Engineer: The target is a TPR repeat-containing protein from Cyanobacteriota, possibly one domain of a longer chain. TPR repeats are paired helices that often serve as docking surfaces for other proteins. The binder is a nanobody, and residues in both chains are numbered sequentially.
Target sequence: MDSLFIDSLLEDLKNPEQTVRDQATRKIWHIWFQQKGVHGLSMIERSQKLMDSGEIAEAEALLTELINDQPDFAEAWNRRAFLYYTTGEYSKSLRDCRMVIQINPVHFGALHGLGLCYVAMGEYVEAIRAFHRALEIQPYSQVNQKLILECTFRLN
Starting nanobody: DVQLVESGGGLVQPGGSLRLSCAASGRFASHKTMGWFRQAPGKEREFVVAISGLGVTEDAVSLEGRFTISRDNAKNTVYLQINSLRPEDTAVYYCASGYEWPNPGYPLRQQYDYWGQGTLVTVSS

Predicted structure:
């Protein structure tokens, strides 16, 4: 059931009409954030509030505990990847992005994040590959299209 | 938390130009996606333009490039340059802040957590 529903939404990301694509994106987002129910969602929201208030160590500890308790919760890994990116710990961020992608191979947010990690590390070939994988899922993503062009320019 | 304060609105003549400013406070401002939205009387809020933390921009195709966003991370400020103003551009313009990541993916136009109070732009008819 969930697999077939997600497949339908993933097809809608390729619809030529922007309204259909935007609605599909919001629905996919909603499903991923609720993977572990209300408790999982509240923990993700708490982690973001801690990050926004500058309580980085507390946010990291919260997300790490959540990962230890529920290692298949893709969004917990994704949020910790983001935390590590914002602190400049790009290798840790990249490892967590790979865990998200291992759990959920169509997680276009983590594929985008993986590409950003590679950009920050100066690995432009790998960045292009990550952004291209994200574009296979969201072909109308202007951000990913522009990032590929930028990385290609940096190689030449 | 992030606080957003817009300024620069006012009354302008058709064909004119206007520059709006949005001062952002709070931590991680340099990693945030910043965006401009607008809401005309009786209409829904609509996306205008956004800029990512890395400087990548996205704009609404229907606005035909008349709206340009830029950011000055040293001042935690984003700007909206509006050119060739038309009466239909009359609206309250809102600055918004979000993240391109970790909120899935892509949509610079969809994922904004913090909003300013708005600044009114009136284009005379």
């Amino acid at each position: 059931m969930d697999s077939l529903f997600i497949d339908s939404l993933l097809e809608d990301l390729k619809n030529p009409e922007q309204t259909v694509r935007d609605q599909a994106t919001r629905k996919i987002w909603h499903i991923w954030f609720q993977q572990k129910g209300v408790h999982g969602l509240s923990m993700i929201e708490r982690s973001q509030k801690l990050m926004d208030s500058g309580e980085i160590a507390e946010a990291e500890a919260l997300l790490t505990e959540l990962i230890n308790d529920q290692p298949d919760f893709a969004e917990a890994w994704n949020r910790r990847a983001f935390l590590y990116y914002t602190t400049g710990e790009y290798s840790k961020s990249l490892r967590d992005c790979r865990m998200v992608i291992q759990i959920n191979p169509v997680h276009f947010g983590a594929l985008h994040g993986l590409g950003l990690c590679y950009v920050a590390m100066g690995e432009y070939v790998e960045a292009i590959r990550a952004f291209h994988r994200a574009l296979e899922i969201q072909p109308y993503s202007q951000v990913n299209q522009k990032l590929i062009l930028e990385c290609t320019f940096r190689l030449n | 938390d992030v606080q957003l304060v817009e300024s620069g609105g006012g009354l302008v003549q058709p064909g004119g130009s206007l520059r709006l400013s949005c001062a952002a406070s709070g931590r991680f401002a340099s990693h945030k996606t910043m965006g401009w939205f607008r809401q005309a009387p009786g209409k829904e809020r609509e996306f205008v333009v956004a800029i990512s933390g890395l400087g990548v921009t996205e704009d609404a195709v229907s606005l035909e490039g008349r709206f340009t966003i830029s950011r000055d991370n040293a001042k935690n400020t984003v700007y909206l340059q509006i050119n060739s103003l038309r009466p239909e551009d009359t609206a309250v313009y809102y600055c918004a802040s979000g993240y391109e990541w970790p909120n899935p993916g892509y949509p610079l136009r969809q994922q904004y957590d913090y909003w300013g109070q708005g600044t009114l732009v009136t284009v005379s008819s």
What does the site look like?

Analyst: It is mostly helical. Greasy and aromatic target residues such as Trp29, Phe82, Tyr85, Leu116 and Val143 sit among polar and charged ones such as Asp22, Arg26, Asp52, Asn78 and His112. The binder's CDR3 covers most of it, while CDR1 and CDR2 reach the edges. Everything said here about structure or binding is inferred by computation; none of it has been observed in an experiment.

Engineer: The first variant is Trp101→Phe + Pro102→Phe, both in CDR3. How does it fare?

Analyst: It is predicted to be damaging. In the starting design, the binder's Trp101 hydrogen-bonds to the target's Asn78 and packs among Ala81, Phe82, Tyr85, Cys97 and Gly113, while Pro102 lies on Arg79 and Phe82. With both swaps, the model finds no dependable placement for either new side chain. Phe stays aromatic but lacks Trp's polar group, which may cost the Asn78 bond. The starting design remains the working design.

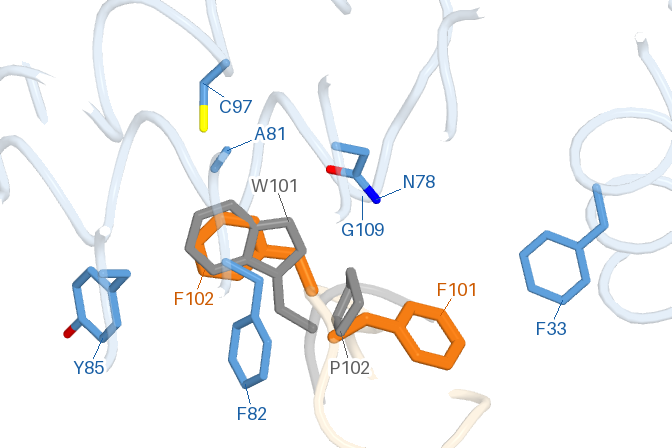
Trp101→Phe + Pro102→Phe, with the old side chains in gray, the new ones in orange and target residues including Asn78, Phe82 and Tyr85 in blue. Here and below, any dashes link polar atoms that lie close in one sampled model; the description keeps to bonds found in a majority of the models.

Engineer: Next come Leu108→Asp + Gln110→Glu, further along CDR3.

Analyst: This variant is expected to be a stronger binder, so both swaps enter the working design. Leu108 packed on the target's Val143, and Gln110 touched Asp22 and Thr25, with its side chain bonded to Asp22's backbone. Now Asp108 and Glu110 both form salt bridges with the target's Arg26. Opposite charges plausibly drive the gain, although the whole pose shifts too, bringing Trp101 onto Leu116 and Pro102 onto Trp29.

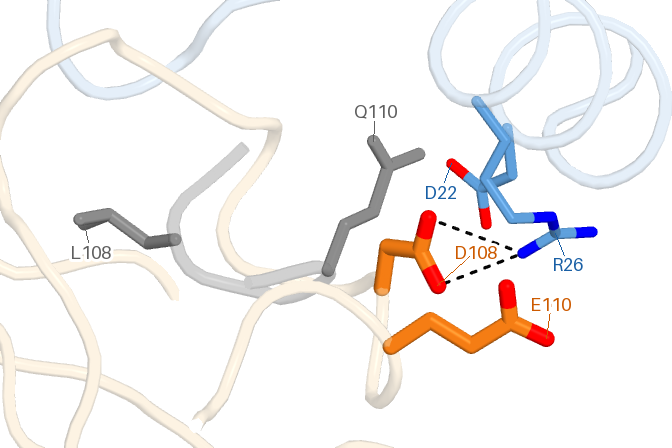
Leu108→Asp + Gln110→Glu near the target's Asp22 and Arg26, with the old binder laid onto the new pose.

Engineer: What about Lys32→Arg in CDR1 + Asn103→Leu in CDR3?

Analyst: The pair is predicted to be tolerated, with no clear change either way, so the working design stays as it is. Arg32 keeps the salt bridge that Lys32 makes with the target's Asp52, as expected when one positive charge replaces another. Residue 103 trades its contact with His112 for one with Trp29.

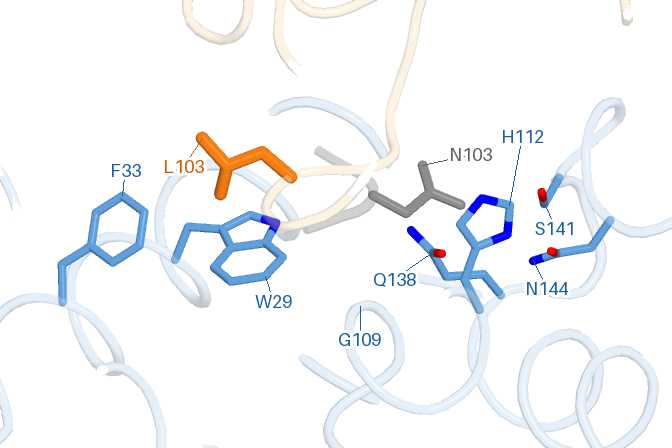
Asn103→Leu, with target residues including Trp29 and His112.

Engineer: The next variant is Glu100→Val + Pro102→Leu, on either side of Trp101.

Analyst: It is predicted to be severely damaging, and neither swap is kept. Glu100 was packing on the target's Leu116 and Pro102 on Trp29; neither replacement gets a reliable position. Val100 is shorter and uncharged, which may matter, but the two effects can't be separated.

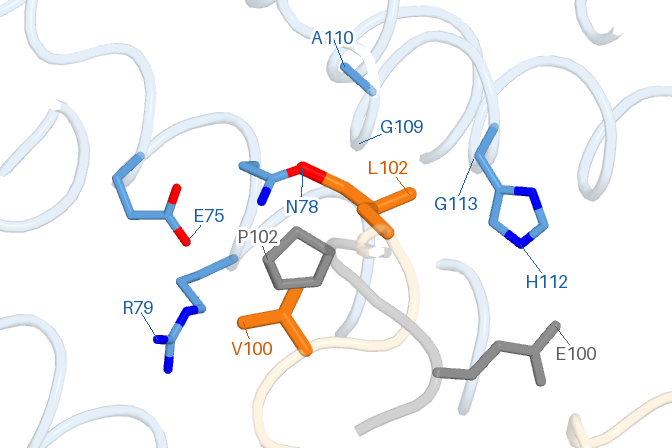
Glu100→Val + Pro102→Leu, with target residues including Arg79, His112 and Gly113.

Engineer: And Trp101→Leu + Pro107→Ser, both in CDR3?

Analyst: A far weaker binder is expected, and the working design is unchanged. By now Trp101 bonds to Asn78 through both side chain and backbone, and it packs on Leu116 as well as its earlier neighbours. Pro107 merely rests on the target's Gln18. The model can't place Leu101 or Ser107 with confidence. Leu is greasy but has neither an aromatic ring nor a polar group, a likely handicap in Trp101's place.

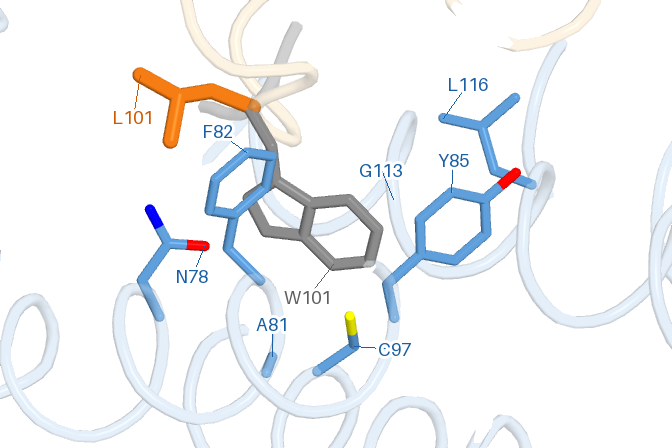
Trp101→Leu, with target residues including Asn78, Phe82, Tyr85 and Leu116.

Engineer: Then Pro102→Val + Pro107→Met.

Analyst: This one is predicted to be damaging, so both prolines stay. Val102 leaves Trp29 and settles on the target's Gly109 and His112, with a backbone hydrogen bond to His112. Met107 only grazes Gln18 and Asp22. Meanwhile the binder's Tyr99 loses its hydrogen bonds to Gln48 and Asp52 and its packing on Phe82, which may outweigh the new contacts.

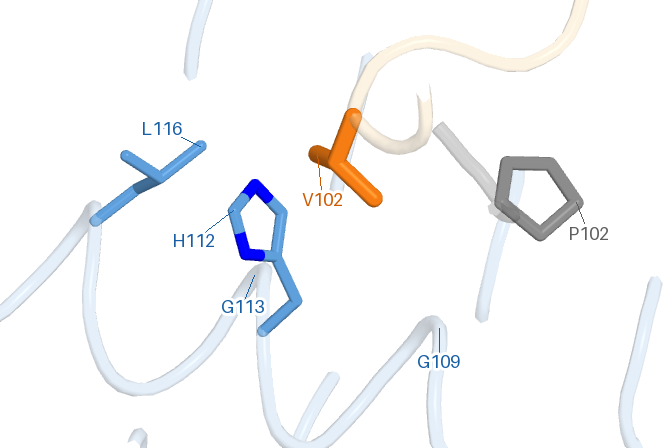
Pro102→Val near the target's Gly109, His112, Gly113 and Leu116, with the old binder laid onto the new pose.

Engineer: What does Trp101→Ala + Asn103→Ala do?

Analyst: It is predicted to be severely damaging and is not carried forward. Trp101's bonds to Asn78 and its wide packing surface have no dependable substitute in the model, and Asn103's contact with His112 is likewise unaccounted for. Ala is far too small to cover what Trp covers, which probably explains much of the loss.

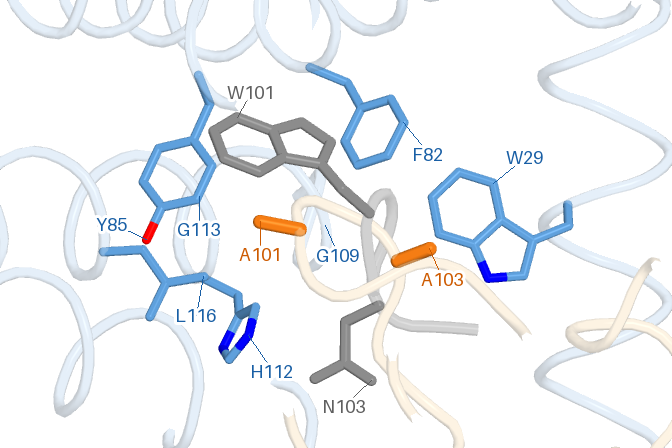
Trp101→Ala + Asn103→Ala, with target residues including Phe82, Tyr85, His112 and Leu116.

Engineer: Now Asp59→Pro in CDR2 + Pro107→Leu in CDR3.

Analyst: A weaker binder is expected, and the working design holds. Asp59's backbone hydrogen-bonds to the target's Gln142, while Pro59 has only a glancing touch there. Proline restricts the backbone, so it may disturb that bond. Leu107 actually gains a little, touching Asp22 as well as Gln18, so its own contacts don't account for the decline.

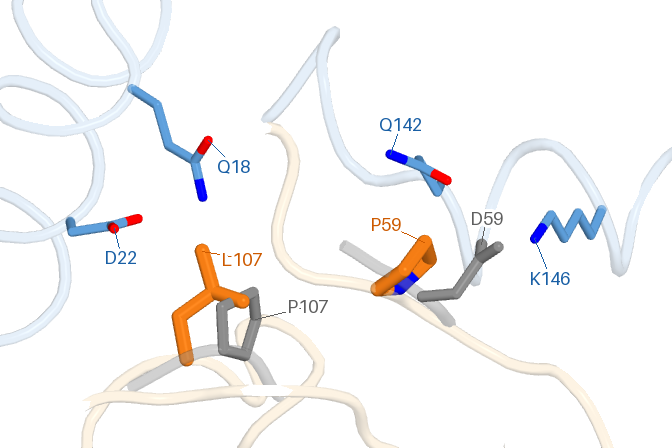
Asp59→Pro + Pro107→Leu, with the target's Gln18, Asp22, Gln142 and Lys146.

Engineer: A triple swap follows: Glu100→Met + Trp101→Thr + Tyr114→Val, all in CDR3.

Analyst: The prediction is severe damage, and none of the three is kept. Glu100 packed on Leu116, Trp101 filled its usual place around Asn78 and Phe82, and Tyr114 both bonded to and packed on the target's Asp52. No replacement has a trustworthy pose. Thr and Val are much smaller than the aromatics they replace, a plausible cause, though the shares are unknown.

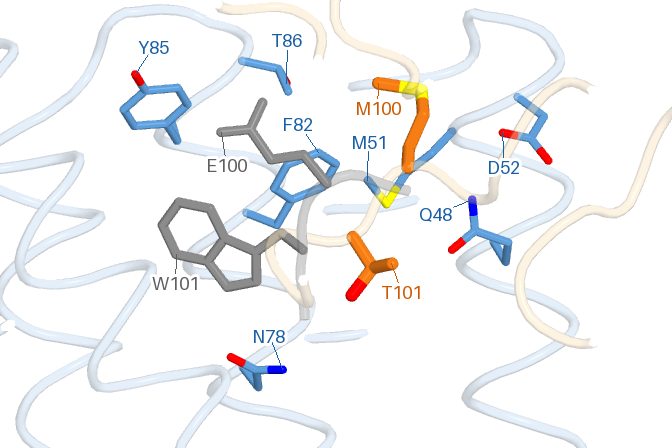
Glu100→Met + Trp101→Thr, with target residues including Asp52, Asn78, Phe82 and Tyr85.

Engineer: How about Arg27→Lys in CDR1 + Glu58→Ser in CDR2?

Analyst: It is predicted to be damaging, so Arg27 and Glu58 remain. Arg27 had only slight contact with the target's Met51 and Ile56, and Lys27 now packs on Gly54. Glu58 packed on Gln142; Ser58 makes only faint contact with Gln142, Val143 and Lys146. The shorter Ser side chain may be the weak point, but the pair was tested together.

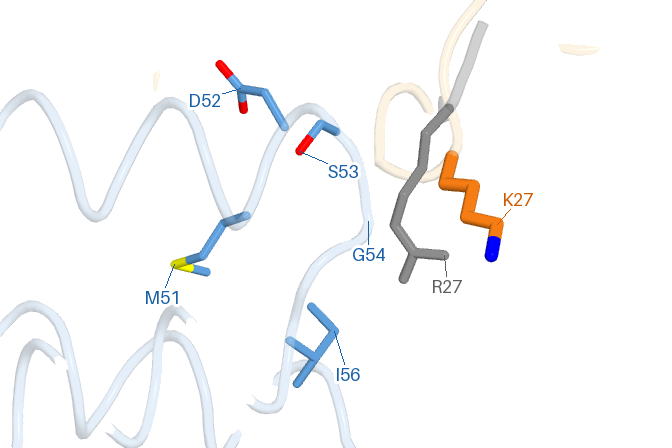
Arg27→Lys, with the target's Met51, Asp52, Ser53, Gly54 and Ile56.

Engineer: And Lys32→Tyr in CDR1 + Trp101→Val in CDR3?

Analyst: This is expected to be a far weaker binder, and it is dropped. Lys32's salt bridge with the target's Asp52 and Trp101's bonds and packing are both replaced by side chains the model can't position reliably. Tyr has no positive charge to offer Asp52, and Val has neither Trp's size nor its polar group; either could contribute.

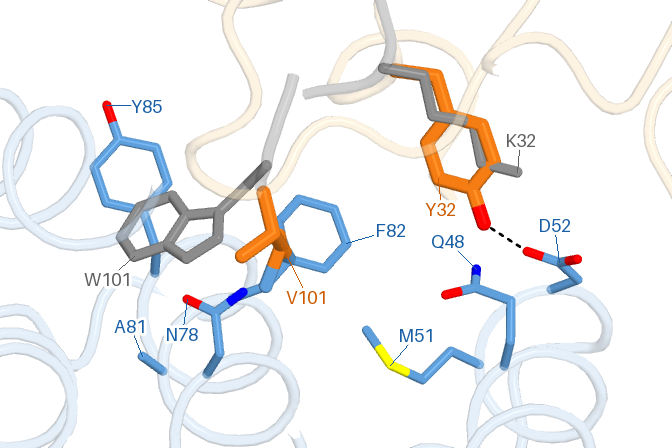
Lys32→Tyr + Trp101→Val, with target residues including Asp52, Asn78, Phe82 and Tyr85.

Engineer: Next, Ser30→Arg in CDR1 + Pro102→Phe in CDR3.

Analyst: The pair is predicted to be advantageous, and both swaps join the working design. Pro102 was on Trp29; Phe102 packs on the target's Arg79 and Phe82 instead. Its broad aromatic face probably suits that patch, this time with Trp101 intact beside it. Residue 30 has no steady contact before or after, so its share is unclear. The gain comes despite the loss of Tyr99's bond to Gln48 and Glu100's packing on Leu116.

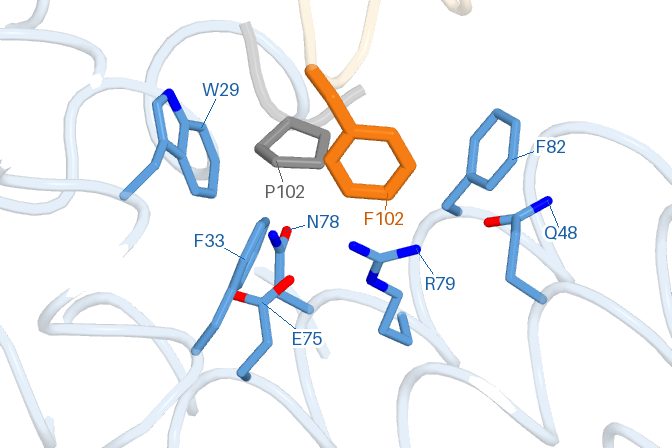
Pro102→Phe, with target residues including Trp29, Arg79 and Phe82.

Engineer: Then three CDR3 swaps: Gly105→Thr + Tyr106→Leu + Gln111→Phe.

Analyst: A stronger binder is expected, and all three are carried forward. Gln111 scarcely met Arg26, whereas Phe111 packs on the target's Thr25, Arg26 and Trp29. Leu106 keeps Tyr106's contact with Val143, and Thr105 adds only light touches. The new aromatic surface at 111 is the likeliest contributor, though no variant isolates it. The binder's Leu54 also gains packing on Leu116 and Leu147.

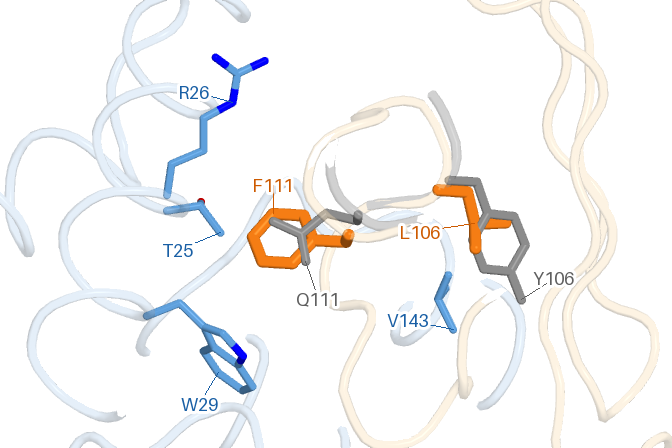
Tyr106→Leu + Gln111→Phe, with the target's Thr25, Arg26, Trp29 and Val143.

Engineer: What about Glu58→Gln in CDR2 + Glu100→Ile in CDR3?

Analyst: It is predicted to be severely damaging; both glutamates stay. Glu58 bonded to and packed on the target's Gln142, but Gln58 only brushes Gln142 and Val143. Glu100 was again packing on Leu116, and Ile100 has no steady partner. The pose shifts: Lys32 regains its salt bridge with Asp52, while Leu54 leaves Leu147 and Val56 leaves Lys146. Losing charge at both positions may hurt, but the cause can't be assigned.

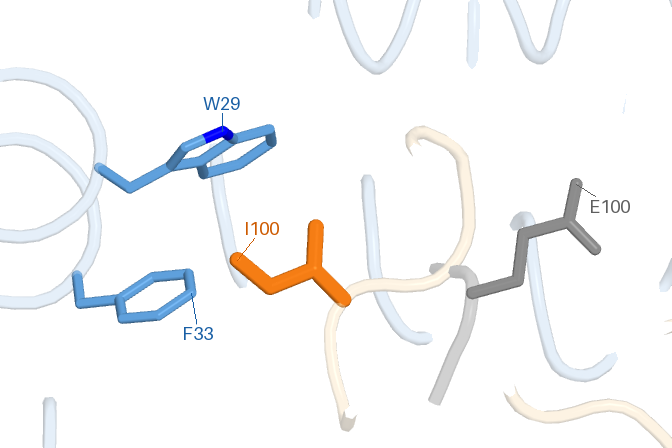
Glu100→Ile near the target's Trp29 and Phe33, with the old binder laid onto the new pose.

Engineer: Next is Glu58→Gln + Glu100→Gly + Trp101→Gly.

Analyst: This variant is predicted to be damaging, and the working design is unchanged. Gln58 moves to a hydrogen bond with the target's Asp22, and Gly100 makes a backbone hydrogen bond to Arg79. Gly101, however, just grazes Arg79 and Phe82 where Trp101 had bonded to Asn78 and packed widely. Without a side chain, Gly can't fill that space, a likely part of the loss in a pose that also shifts.

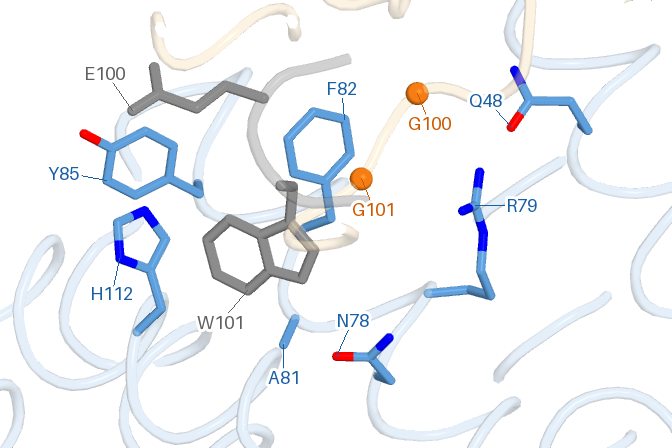
Glu100→Gly + Trp101→Gly, with target residues including Asn78, Arg79, Phe82 and Tyr85.

Engineer: Arg27→Lys comes up again, now with Leu106→Thr in CDR3.

Analyst: A far weaker binder is expected, so Arg27 and Leu106 are retained. Arg27's side chain had bonded to the backbone of the target's Asp52 and packed on Ser53 and Gly54; Lys27 keeps only Gly54. Leu106 packed on Val143, while the smaller, more polar Thr106 finds no steady contact. Both changes plausibly contribute.

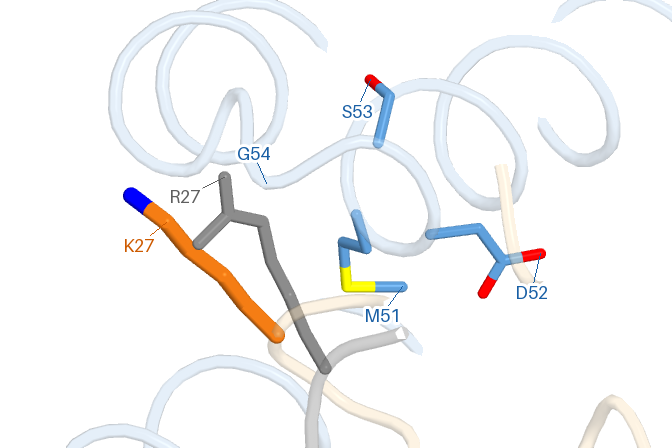
Arg27→Lys, with the target's Met51, Asp52, Ser53 and Gly54.

Engineer: Now His31→Phe in CDR1 + Pro107→Ser in CDR3.

Analyst: The variant is predicted to be advantageous, and both swaps enter the working design. Phe31 packs on the target's Tyr85 and Thr86 just as His31 did, and residue 107 stays at the fringe near Gln18. Glu58 even loses its hydrogen bond to Gln142. The contacts therefore don't explain the gain; Phe's less polar ring may simply suit Tyr85 better.

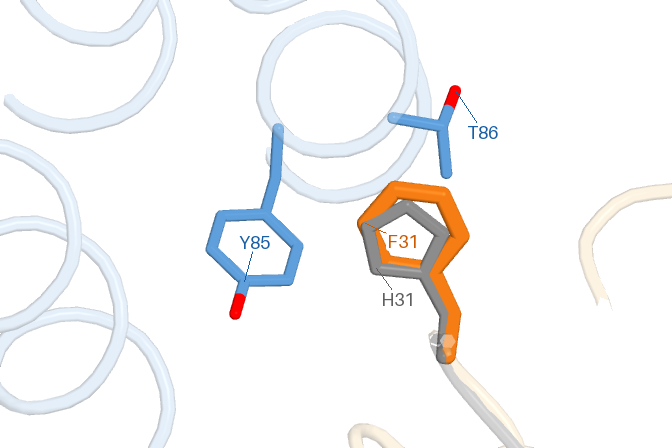
His31→Phe, with the target's Tyr85 and Thr86.

Engineer: And Lys32→Leu in CDR1 + Glu100→Asn in CDR3?

Analyst: It is predicted to be damaging, and neither swap is kept. Residue 32 has no steady contact in either version. Glu100 packs on the target's Leu116, while Asn100 hydrogen-bonds to His112 instead. Asn is shorter and uncharged, so it may be a poor stand-in, but Lys32→Leu can't be ruled out as a contributor.

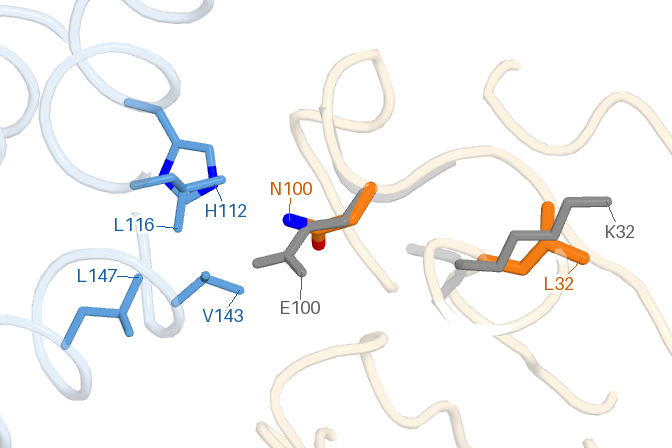
Lys32→Leu + Glu100→Asn, with the target's His112, Leu116, Val143 and Leu147.

Engineer: Which design is the overall best, then?

Analyst: The one carrying His31→Phe + Pro107→Ser on top of the earlier accepted swaps. It is expected to be a far stronger binder than the starting design.
Final nanobody: DVQLVESGGGLVQPGGSLRLSCAASGRFARFKTMGWFRQAPGKEREFVVAISGLGVTEDAVSLEGRFTISRDNAKNTVYLQINSLRPEDTAVYYCASGYEWFNPTLSDREFYDYWGQGTLVTVSS

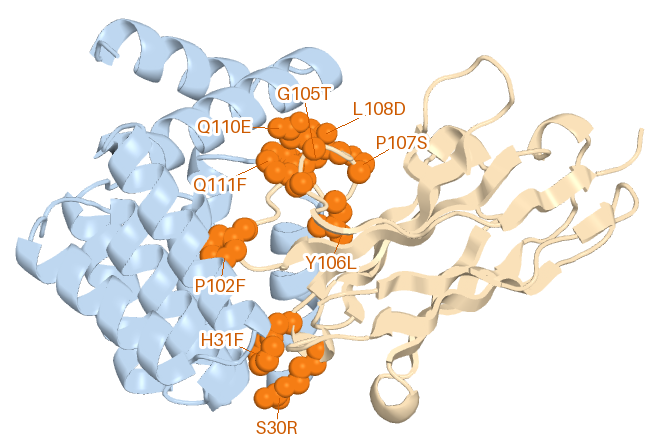
The whole final complex, with the target in pale blue, the binder in pale orange and the side chains that differ from the start as orange spheres.

Engineer: What does this target want from a binder?

Analyst: The predictions favor keeping Trp at 101 above all. It bonds to the target's Asn78 and packs among Phe82, Tyr85 and Leu116, and every variant that replaces it, with Phe, Leu, Ala, Thr, Val or Gly, is predicted to be worse, though always alongside another swap.

Around it, aromatic surface appears to help: Phe102 on Arg79 and Phe82, Phe111 on Thr25, Arg26 and Trp29, and Phe31 on Tyr85 and Thr86. Each arrived with other swaps, and Phe102 was also part of a losing pair when Trp101 was changed. At 106, a greasy side chain facing Val143 looks preferable to Thr.

Charge matters by location. Acidic residues at 108 and 110 suit the target's Arg26. Glu100 is best left alone, since Val, Met, Ile, Gly and Asn all appear in weaker variants, and Glu58 seems worth keeping near Gln142. In CDR1, Arg27 looks better than Lys, while position 32 accepts Lys or Arg; Tyr and Leu there appear only in losing pairs.

The main things to avoid are shrinking Trp101, neutralizing Glu100 and placing proline at 59, with the caution that swaps made together leave the individual blame uncertain. Position 107 gives no clear rule: Ser appears in both a losing and a winning pair. New contacts alone are no guarantee either, as Val102 and Leu107 show.